The binder in this run covers a patch of a bacterial ABM domain-containing protein where a helical stretch, the face of a sheet and a loop come together. The patch mixes hydrophobic side chains with charged ones. The binder is a helical miniprotein of 90 residues. Every structure and outcome here is computed, and none has been measured in an experiment.

The target: MAATYLNNVRVRCKEGCEDKFIAETKQWVNPEGMLDAYWAKTGERSYCFVGLWESEEKLVAARPVMIEHLNRVREFFEELSPDLGVTDPVSGSVVTHKA

The starting binder: SEAKEIFEELDIRLVFLRPDGAGPPGPEDVELEFFNEILSKIEKGLKVGSPEEKEIFQRKYNKVLKKKERYIEEYKEYIKEKEKEEKKNQ

Modelled complex:
Amino acid sequence: MAATYLNNVRVRCKEGCEDKFIAETKQWVNPEGMLDAYWAKTGERSYCFVGLWESEEKLVAARPVMIEHLNRVREFFEELSPDLGVTDPVSGSVVTHKA
Amino acid sequence: SEAKEIFEELDIRLVFLRPDGAGPPGPEDVELEFFNEILSKIEKGLKVGSPEEKEIFQRKYNKVLKKKERYIEEYKEYIKEKEKEEKKNQ
């Protein structure tokens, strides 16, 4: 495992949209530098994306592709809160790795 | 509505802002262009939103602007450290 950077976004799906959301995420193609990508169910209609990247630079270069991927599923997202809106992201450099 | 669409487009883009104090910054021109795109989108929201929506747009604008200002300072610090490191290795 050689990931040096990760990004994460939490979302909540509208009622009745989970199957469509999951089906769309299966069509995503990892851009250059994305080593692994996961969507995990983290609660009722709640999902968390984790992308593992070779470097932050690879993620920055992939922004247009990643935005397009999220836009394809944006219609399925429900508001988390007025301040957050539909996405709750974090990202950062990997500081420890255990394999 | 137009404001709702702007919020959704904005929220998607905000996923990809780099965190404050992250390691080496990316290319300065790429980052500044991305910050400016986001700020421009918020400005459109400020023109069309209801009073309640404008409050939310304003808070997001202030946060993004502060992140941009911090990025500019972090980039300056990074360049200074790179130049110092390169001279040390000559």

Each design changes the current lead, initially the starting binder, and is compared with it.

True or false: D11N+R59L would cost the binder some of its predicted binding? In its first helix, Asp11 packs against target Gly85 and Val86 and hydrogen-bonds with the backbone there. Its third-helix Arg59 forms a salt bridge with target Asp83.

Prediction: True, much is lost, and no reliable complex emerges. Leucine cannot form that salt bridge, and asparagine alters the hydrogen bonding, so either could be responsible.

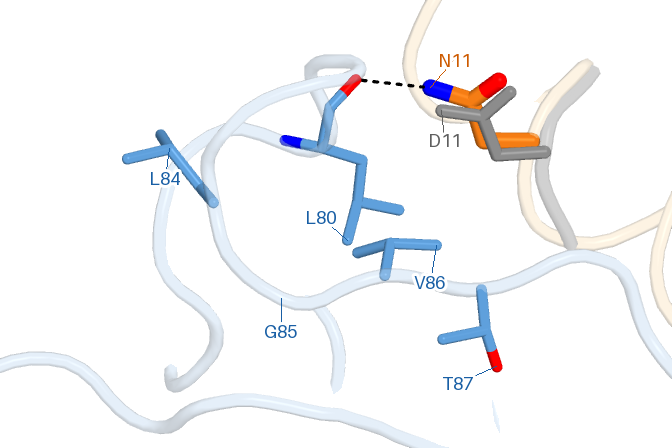
D11N beside target Gly85, Val86 and Thr87, with the old side chain gray, the new one orange and target residues blue. Here and below, any dashes link polar atoms that lie close in one sampled model; a bond that most other predictions lack is treated as absent in the text.

Does P19I+E31P+F34L make a better binder in the model? The binder's loop residue Pro19 grazes the target's sheet. In the second helix, Glu31 pairs with target Arg63, and Phe34 rests on target Arg63 and Ile67.

Prediction: No, a far worse one, with no dependable placement. Proline removes a charge and may disturb the helix, while leucine offers less surface than phenylalanine. Their effects cannot be separated.

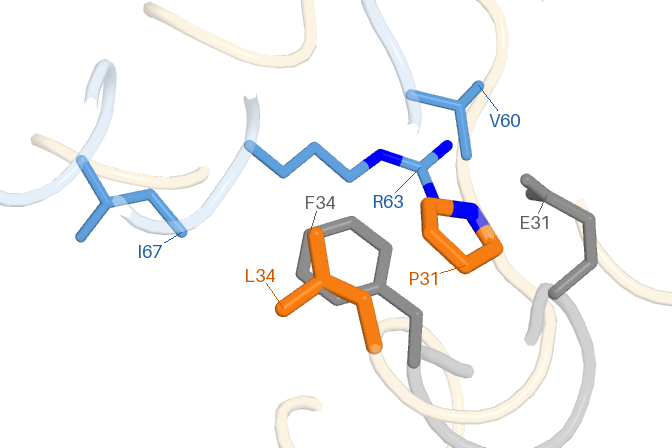
E31P and F34L, laid onto the earlier pose, near target Val60, Arg63 and Ile67.

What is the expected outcome of E5K+I12F+G23N? The binder's Glu5 brushes target Arg74, and its Gly23 has no steady partner. Its first-helix Ile12 nestles among target Ile67, Leu70, Arg74 and Phe77.

Prediction: Binding is likely much impaired, and the pose becomes uncertain. An aromatic ring may crowd that site, or lysine may repel the target's arginine.

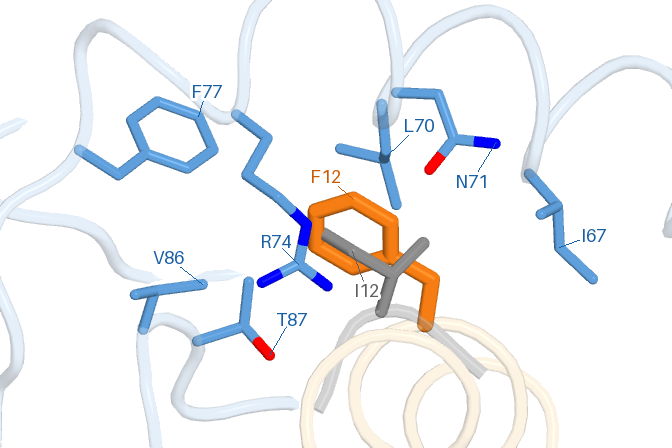
I12F among target Ile67, Leu70, Arg74 and Phe77.

Would V15I count as affinity-maturing in the model? The binder's Val15, in the first helix, touches target Val9, Leu70, Thr87 and Pro89.

Prediction: No, affinity stays about flat. Isoleucine keeps these partners except Leu70, and binder Arg13 picks up target Ile67. The extra carbon seems to fit without adding anything.

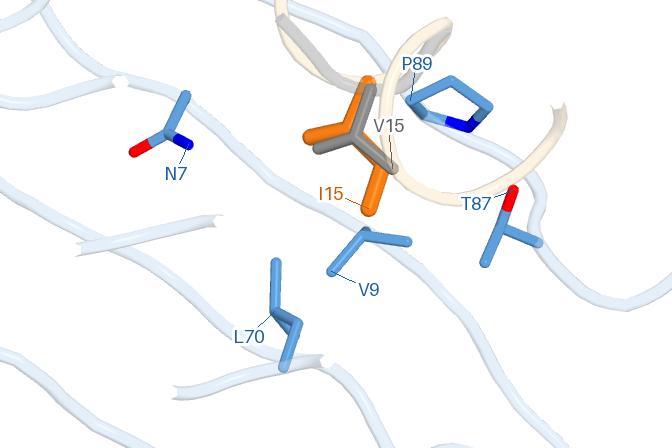
V15I near target Val9, Leu70, Thr87 and Pro89.

Does E8Q+V15L+I56P favor or disfavor predicted binding? The binder's first-helix Glu8 forms a salt bridge with target Arg74, Val15 sits between the target's helix and sheet, and third-helix Ile56 leans on target Pro82.

Prediction: It strongly disfavors it. Gln8 and Leu15 make only glancing contact, and Pro56 has no steady partner. The binder shifts, pulling its Asp11 off target Gly85 and Val86. Leucine's different branching or a proline-distorted helix could contribute, but neither is tested alone.

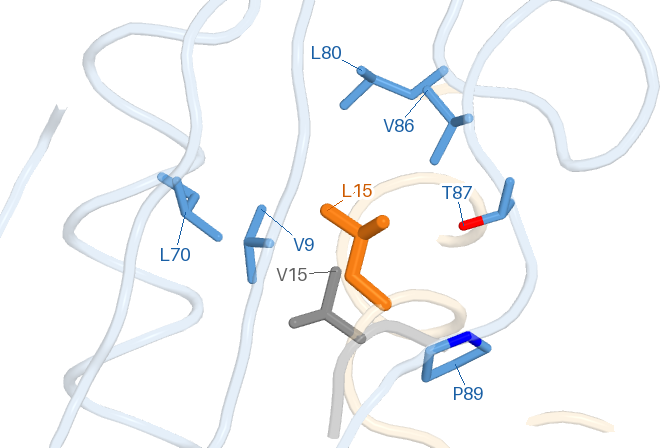
V15L near target Val9, Leu70, Leu80 and Pro89.

With G23A, is modelled binding tightened or loosened? Gly23 lies in a binder loop and makes no lasting contact with the target.

Prediction: Seemingly neither. Alanine also stays clear, and the loop appears to have room for its methyl group.

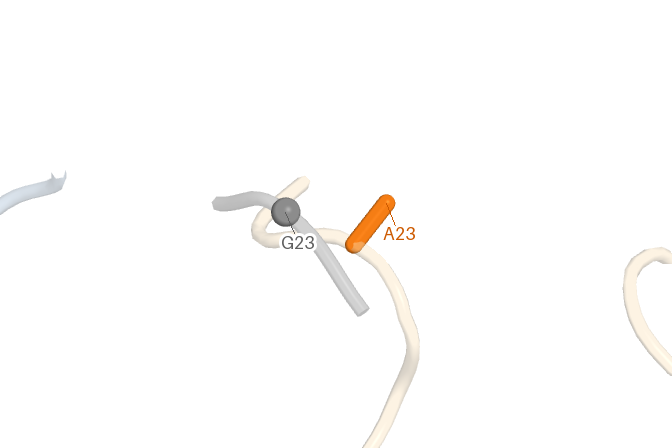
G23A, with no target residue close enough to draw.

True or false: F34G would weaken predicted binding? The ring of binder Phe34 covers target Arg63 and Ile67.

Prediction: True, and severely, leaving no credible pose. Glycine removes the whole side chain and is poor at sustaining helices, so both the packing and the binder's fold may suffer. This also makes F34L a plausible suspect in the earlier combination.

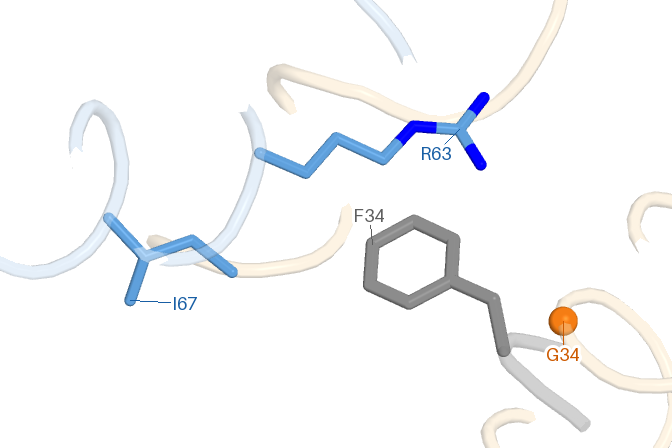
F34G beside target Arg63 and Ile67.

Does L14F improve the binder in the model? Its first-helix Leu14 only skims target Pro89.

Prediction: No, it is much the same. Phenylalanine skims that proline too, while binder Phe16 loses a backbone hydrogen bond to target Arg63. This position seems too peripheral for extra bulk to help.

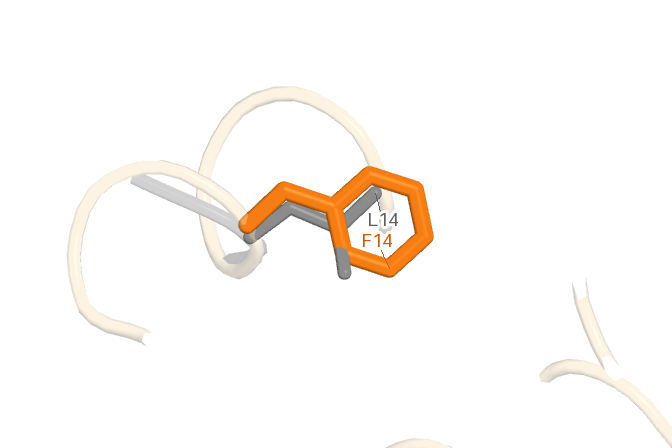
L14F, with no target residue near enough to be shown.

How is E8L expected to compare with the current lead? Binder Glu8 both packs against target Arg74 and pairs with its charge.

Prediction: Binding is likely improved, and this design becomes the current lead. Leucine gives up the salt bridge but stays against Arg74 and reaches target Val86, while binder Arg13 gains target Ile67. Exposed salt bridges compete with water, so covering valine and the arginine's hydrocarbon stem may be worth more.

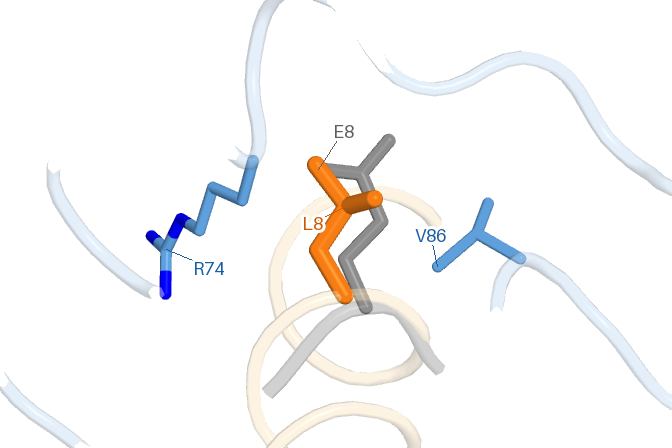
E8L beside target Arg74 and Val86.

Would D11S+I12V+R13Y mature the modelled affinity? Binder Asp11 holds the target's loop at Gly85 to Thr87, Ile12 reaches from target Ile67 to Phe77, and Arg13 lies against target Ile67.

Prediction: No, affinity is roughly level. Ser11 keeps the hydrogen bonds to target Val86 and Thr87 but packs less, so those bonds apparently need no negative charge. Val12 falls short of target Phe77, Tyr13 stays on Ile67, and binder Phe16 loses target Leu59.

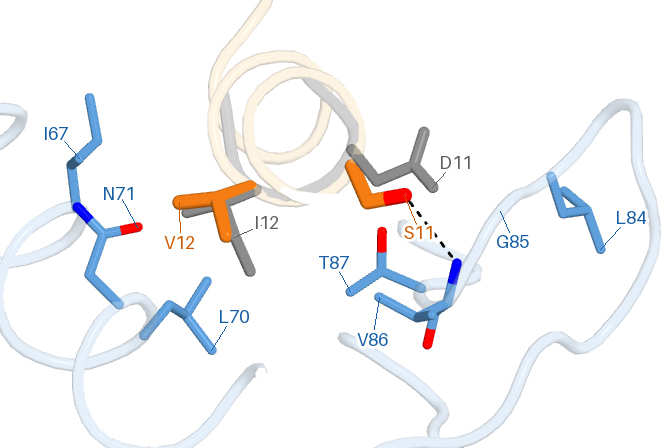
I12V and D11S near target Ile67, Leu70, Val86 and Thr87.

Is I12L predicted to help or hinder binding? Binder Ile12 contacts target Ile67, Leu70, Arg74 and Phe77.

Prediction: Neither, it seems. Leucine trades target Ile67 for Asn71 and keeps the rest, suggesting that the site accepts more than one aliphatic shape.

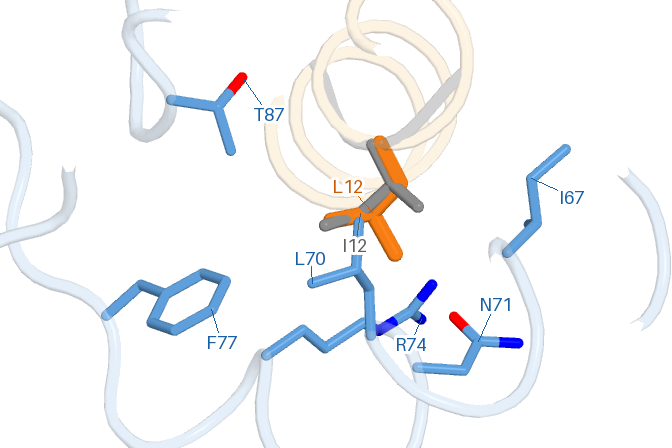
I12L among target Ile67, Leu70, Asn71, Arg74 and Phe77.

Does D11S+I12V tighten or loosen the computed binding? Binder Asp11 again starts on the target's loop and Ile12 on its helix, but this time binder Arg13 is unchanged.

Prediction: Loosened, by the look of it. The smaller side chains shed the same packing as before, and binder Phe16 again loses target Leu59. Now position 13 loses target Ile67 as well. Since the version with R13Y held level, tyrosine may have compensated by preserving that contact.

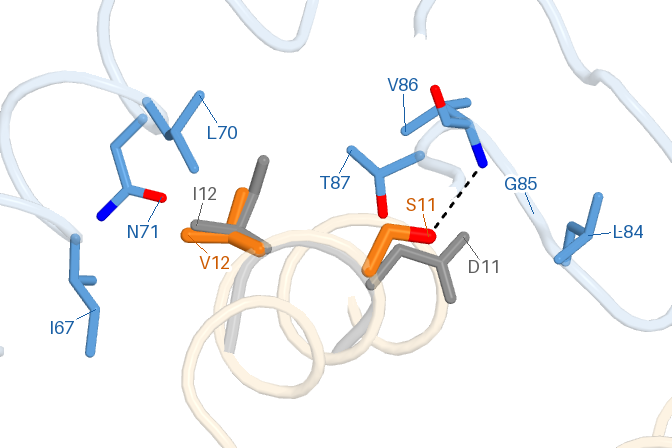
I12V and D11S with target Ile67, Leu70 and Leu84 through Thr87.

True or false: D11S+I12V+A22S would reduce predicted binding? Besides the same pair facing the target's loop and helix, this alters binder Ala22, a loop residue whose backbone hydrogen-bonds to target Ser93.

Prediction: False, binding is about retained. Ser22 only brushes target Glu56 and Ser93, while binder Arg13 leaves target Ile67 and nears the like-charged Arg74. A22S appears to offset the pair's cost, though the contacts do not show how.

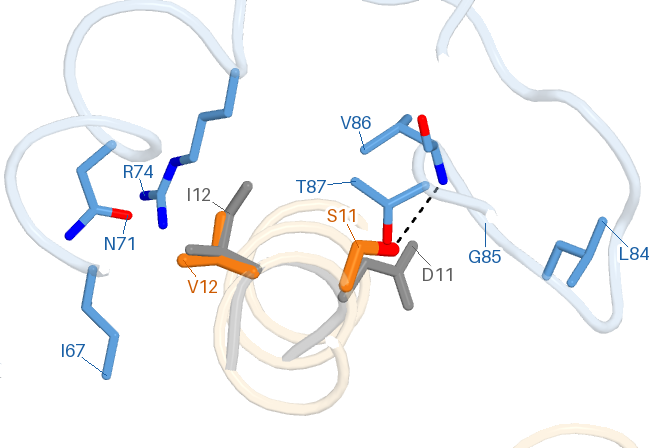
I12V and D11S near target Ile67, Arg74, Val86 and Thr87.

Does R13K+V15I+F16K yield a better binder in the model? Binder Arg13 touches target Ile67, and Val15 reaches the sheet. At the end of the first helix, Phe16 packs among target Leu59, Arg63, Met66, Ile67 and Leu70.

Prediction: No, a much worse one, without a trustworthy pose. V15I was tolerated earlier, so suspicion falls on the lysines. F16K is the likelier cause, since it puts a positive charge into a largely hydrophobic site beside an arginine.

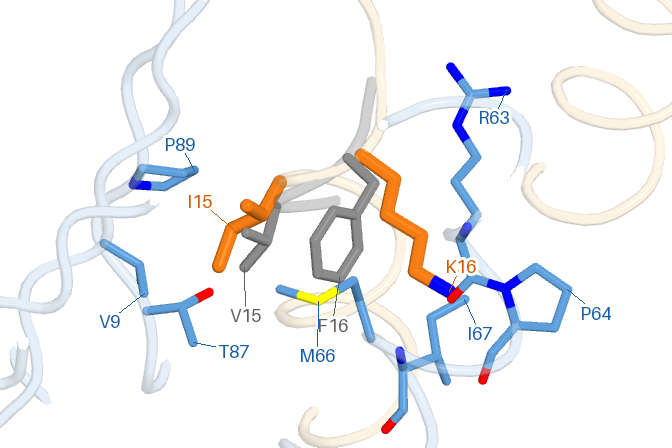
V15I and F16K, laid onto the earlier pose, near target Val9, Arg63, Met66 and Ile67.

What outcome is expected from D11S+A22S+G26P? Binder Asp11 bonds to the target's loop backbone and Ala22 to target Ser93. Gly26, in the binder's loop, has no regular partner.

Prediction: Binding is likely improved, making this the current lead. Ser11 keeps its hydrogen bonds, Ser22 holds Ser93 and adds a bond to target Glu56, and binder Pro26 and Arg18 both settle on target Val60. Binder Ile12 loses target Phe77, and Arg13 loses Ile67. Proline may also stiffen the loop, but the credit belongs to the combination.

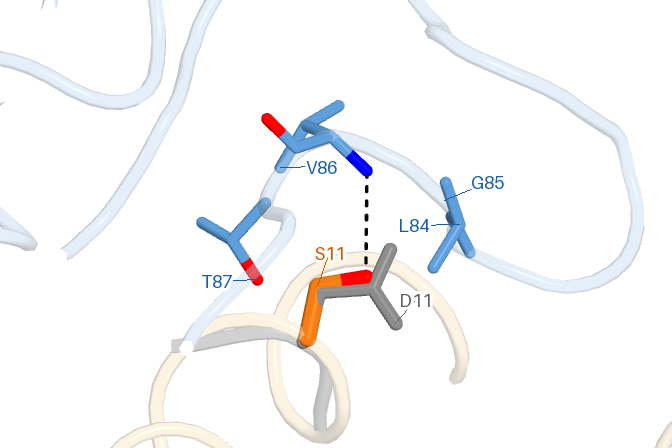
D11S beside target Leu84, Gly85, Val86 and Thr87.

Would E5D be affinity-maturing in the model? In the current lead, binder Glu5 forms a salt bridge with target Arg74.

Prediction: No, affinity hardly moves. The shorter aspartate makes no steady contact, suggesting that this bridge at the edge of the interface contributes little.

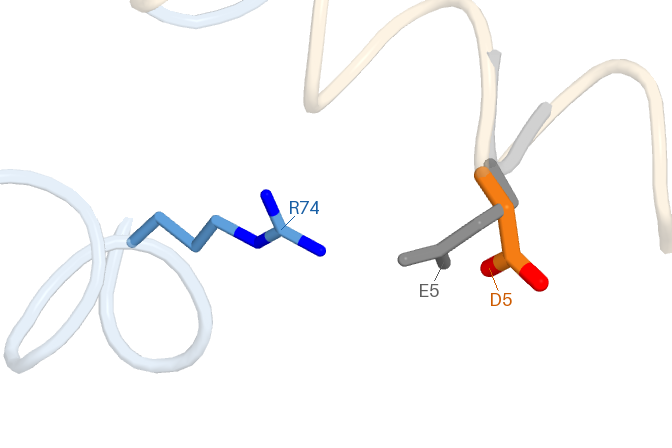
E5D near target Arg74.

Does I12V+G21N favor or disfavor computed binding? Binder Ile12 now touches target Ile67, Leu70 and Arg74, while the loop residue Gly21 has no steady contact.

Prediction: It favors it, and the design takes the lead. Val12 keeps all those partners, and Asn21 finds none. Binder Arg13 and Phe34 gain packing on target Ile67, although Arg13 also approaches target Arg74. Valine may cost less now that the Phe77 contact is already gone, but the source of the gain is unclear.

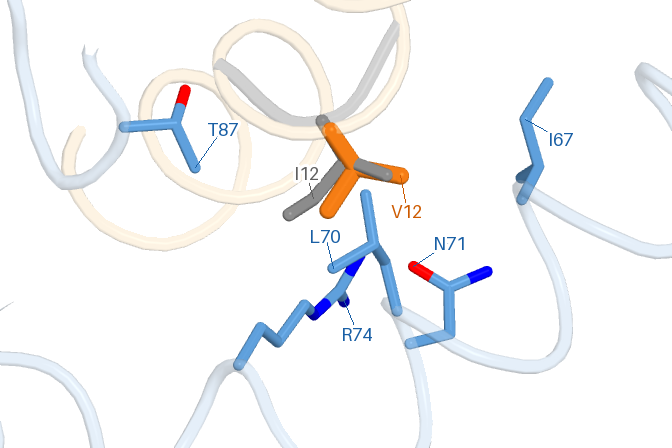
I12V near target Ile67, Leu70, Asn71 and Arg74.

This last design is the best overall. It carries E8L+D11S+I12V+G21N+A22S+G26P and is predicted to bind far better than the starting binder, with a confidently modelled interface.

The final binder: SEAKEIFLELSVRLVFLRPDNSGPPPPEDVELEFFNEILSKIEKGLKVGSPEEKEIFQRKYNKVLKKKERYIEEYKEYIKEKEKEEKKNQ

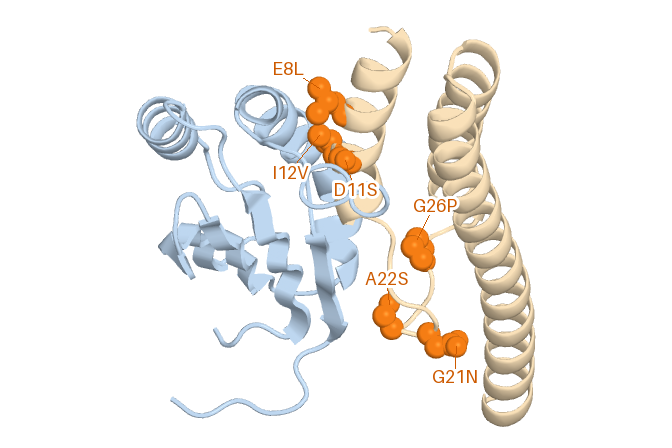
The final complex, with the target pale blue, the binder pale orange and the side chains that differ from the start as orange spheres.

The predictions favor a hydrophobic core laid along the target's Arg63, Met66, Ile67 and Leu70, with aromatic rings at binder positions 16 and 34 and modest aliphatic side chains at 12 and 15. At binder position 8, leucine spanning target Arg74 and Val86 is preferred to glutamate. Position 11 suits a small hydrogen-bonding residue facing the target's loop backbone. In the binder's loop, Ser22 and Pro26 are favored as part of a combination, meeting target Glu56, Ser93 and Val60. The best design also retains salt bridges from binder Arg18, Glu31 and Arg59 to target Glu56, Arg63 and Asp83, respectively, though none is tested alone.

The clearest thing to avoid is stripping the side chain from binder position 34. Lysine at 16, a bulky ring at 12 and prolines within the binder's helices also look risky, although each appears only alongside other changes. The substitutions tried singly at peripheral positions 5, 14 and 23 leave predicted binding about where it was.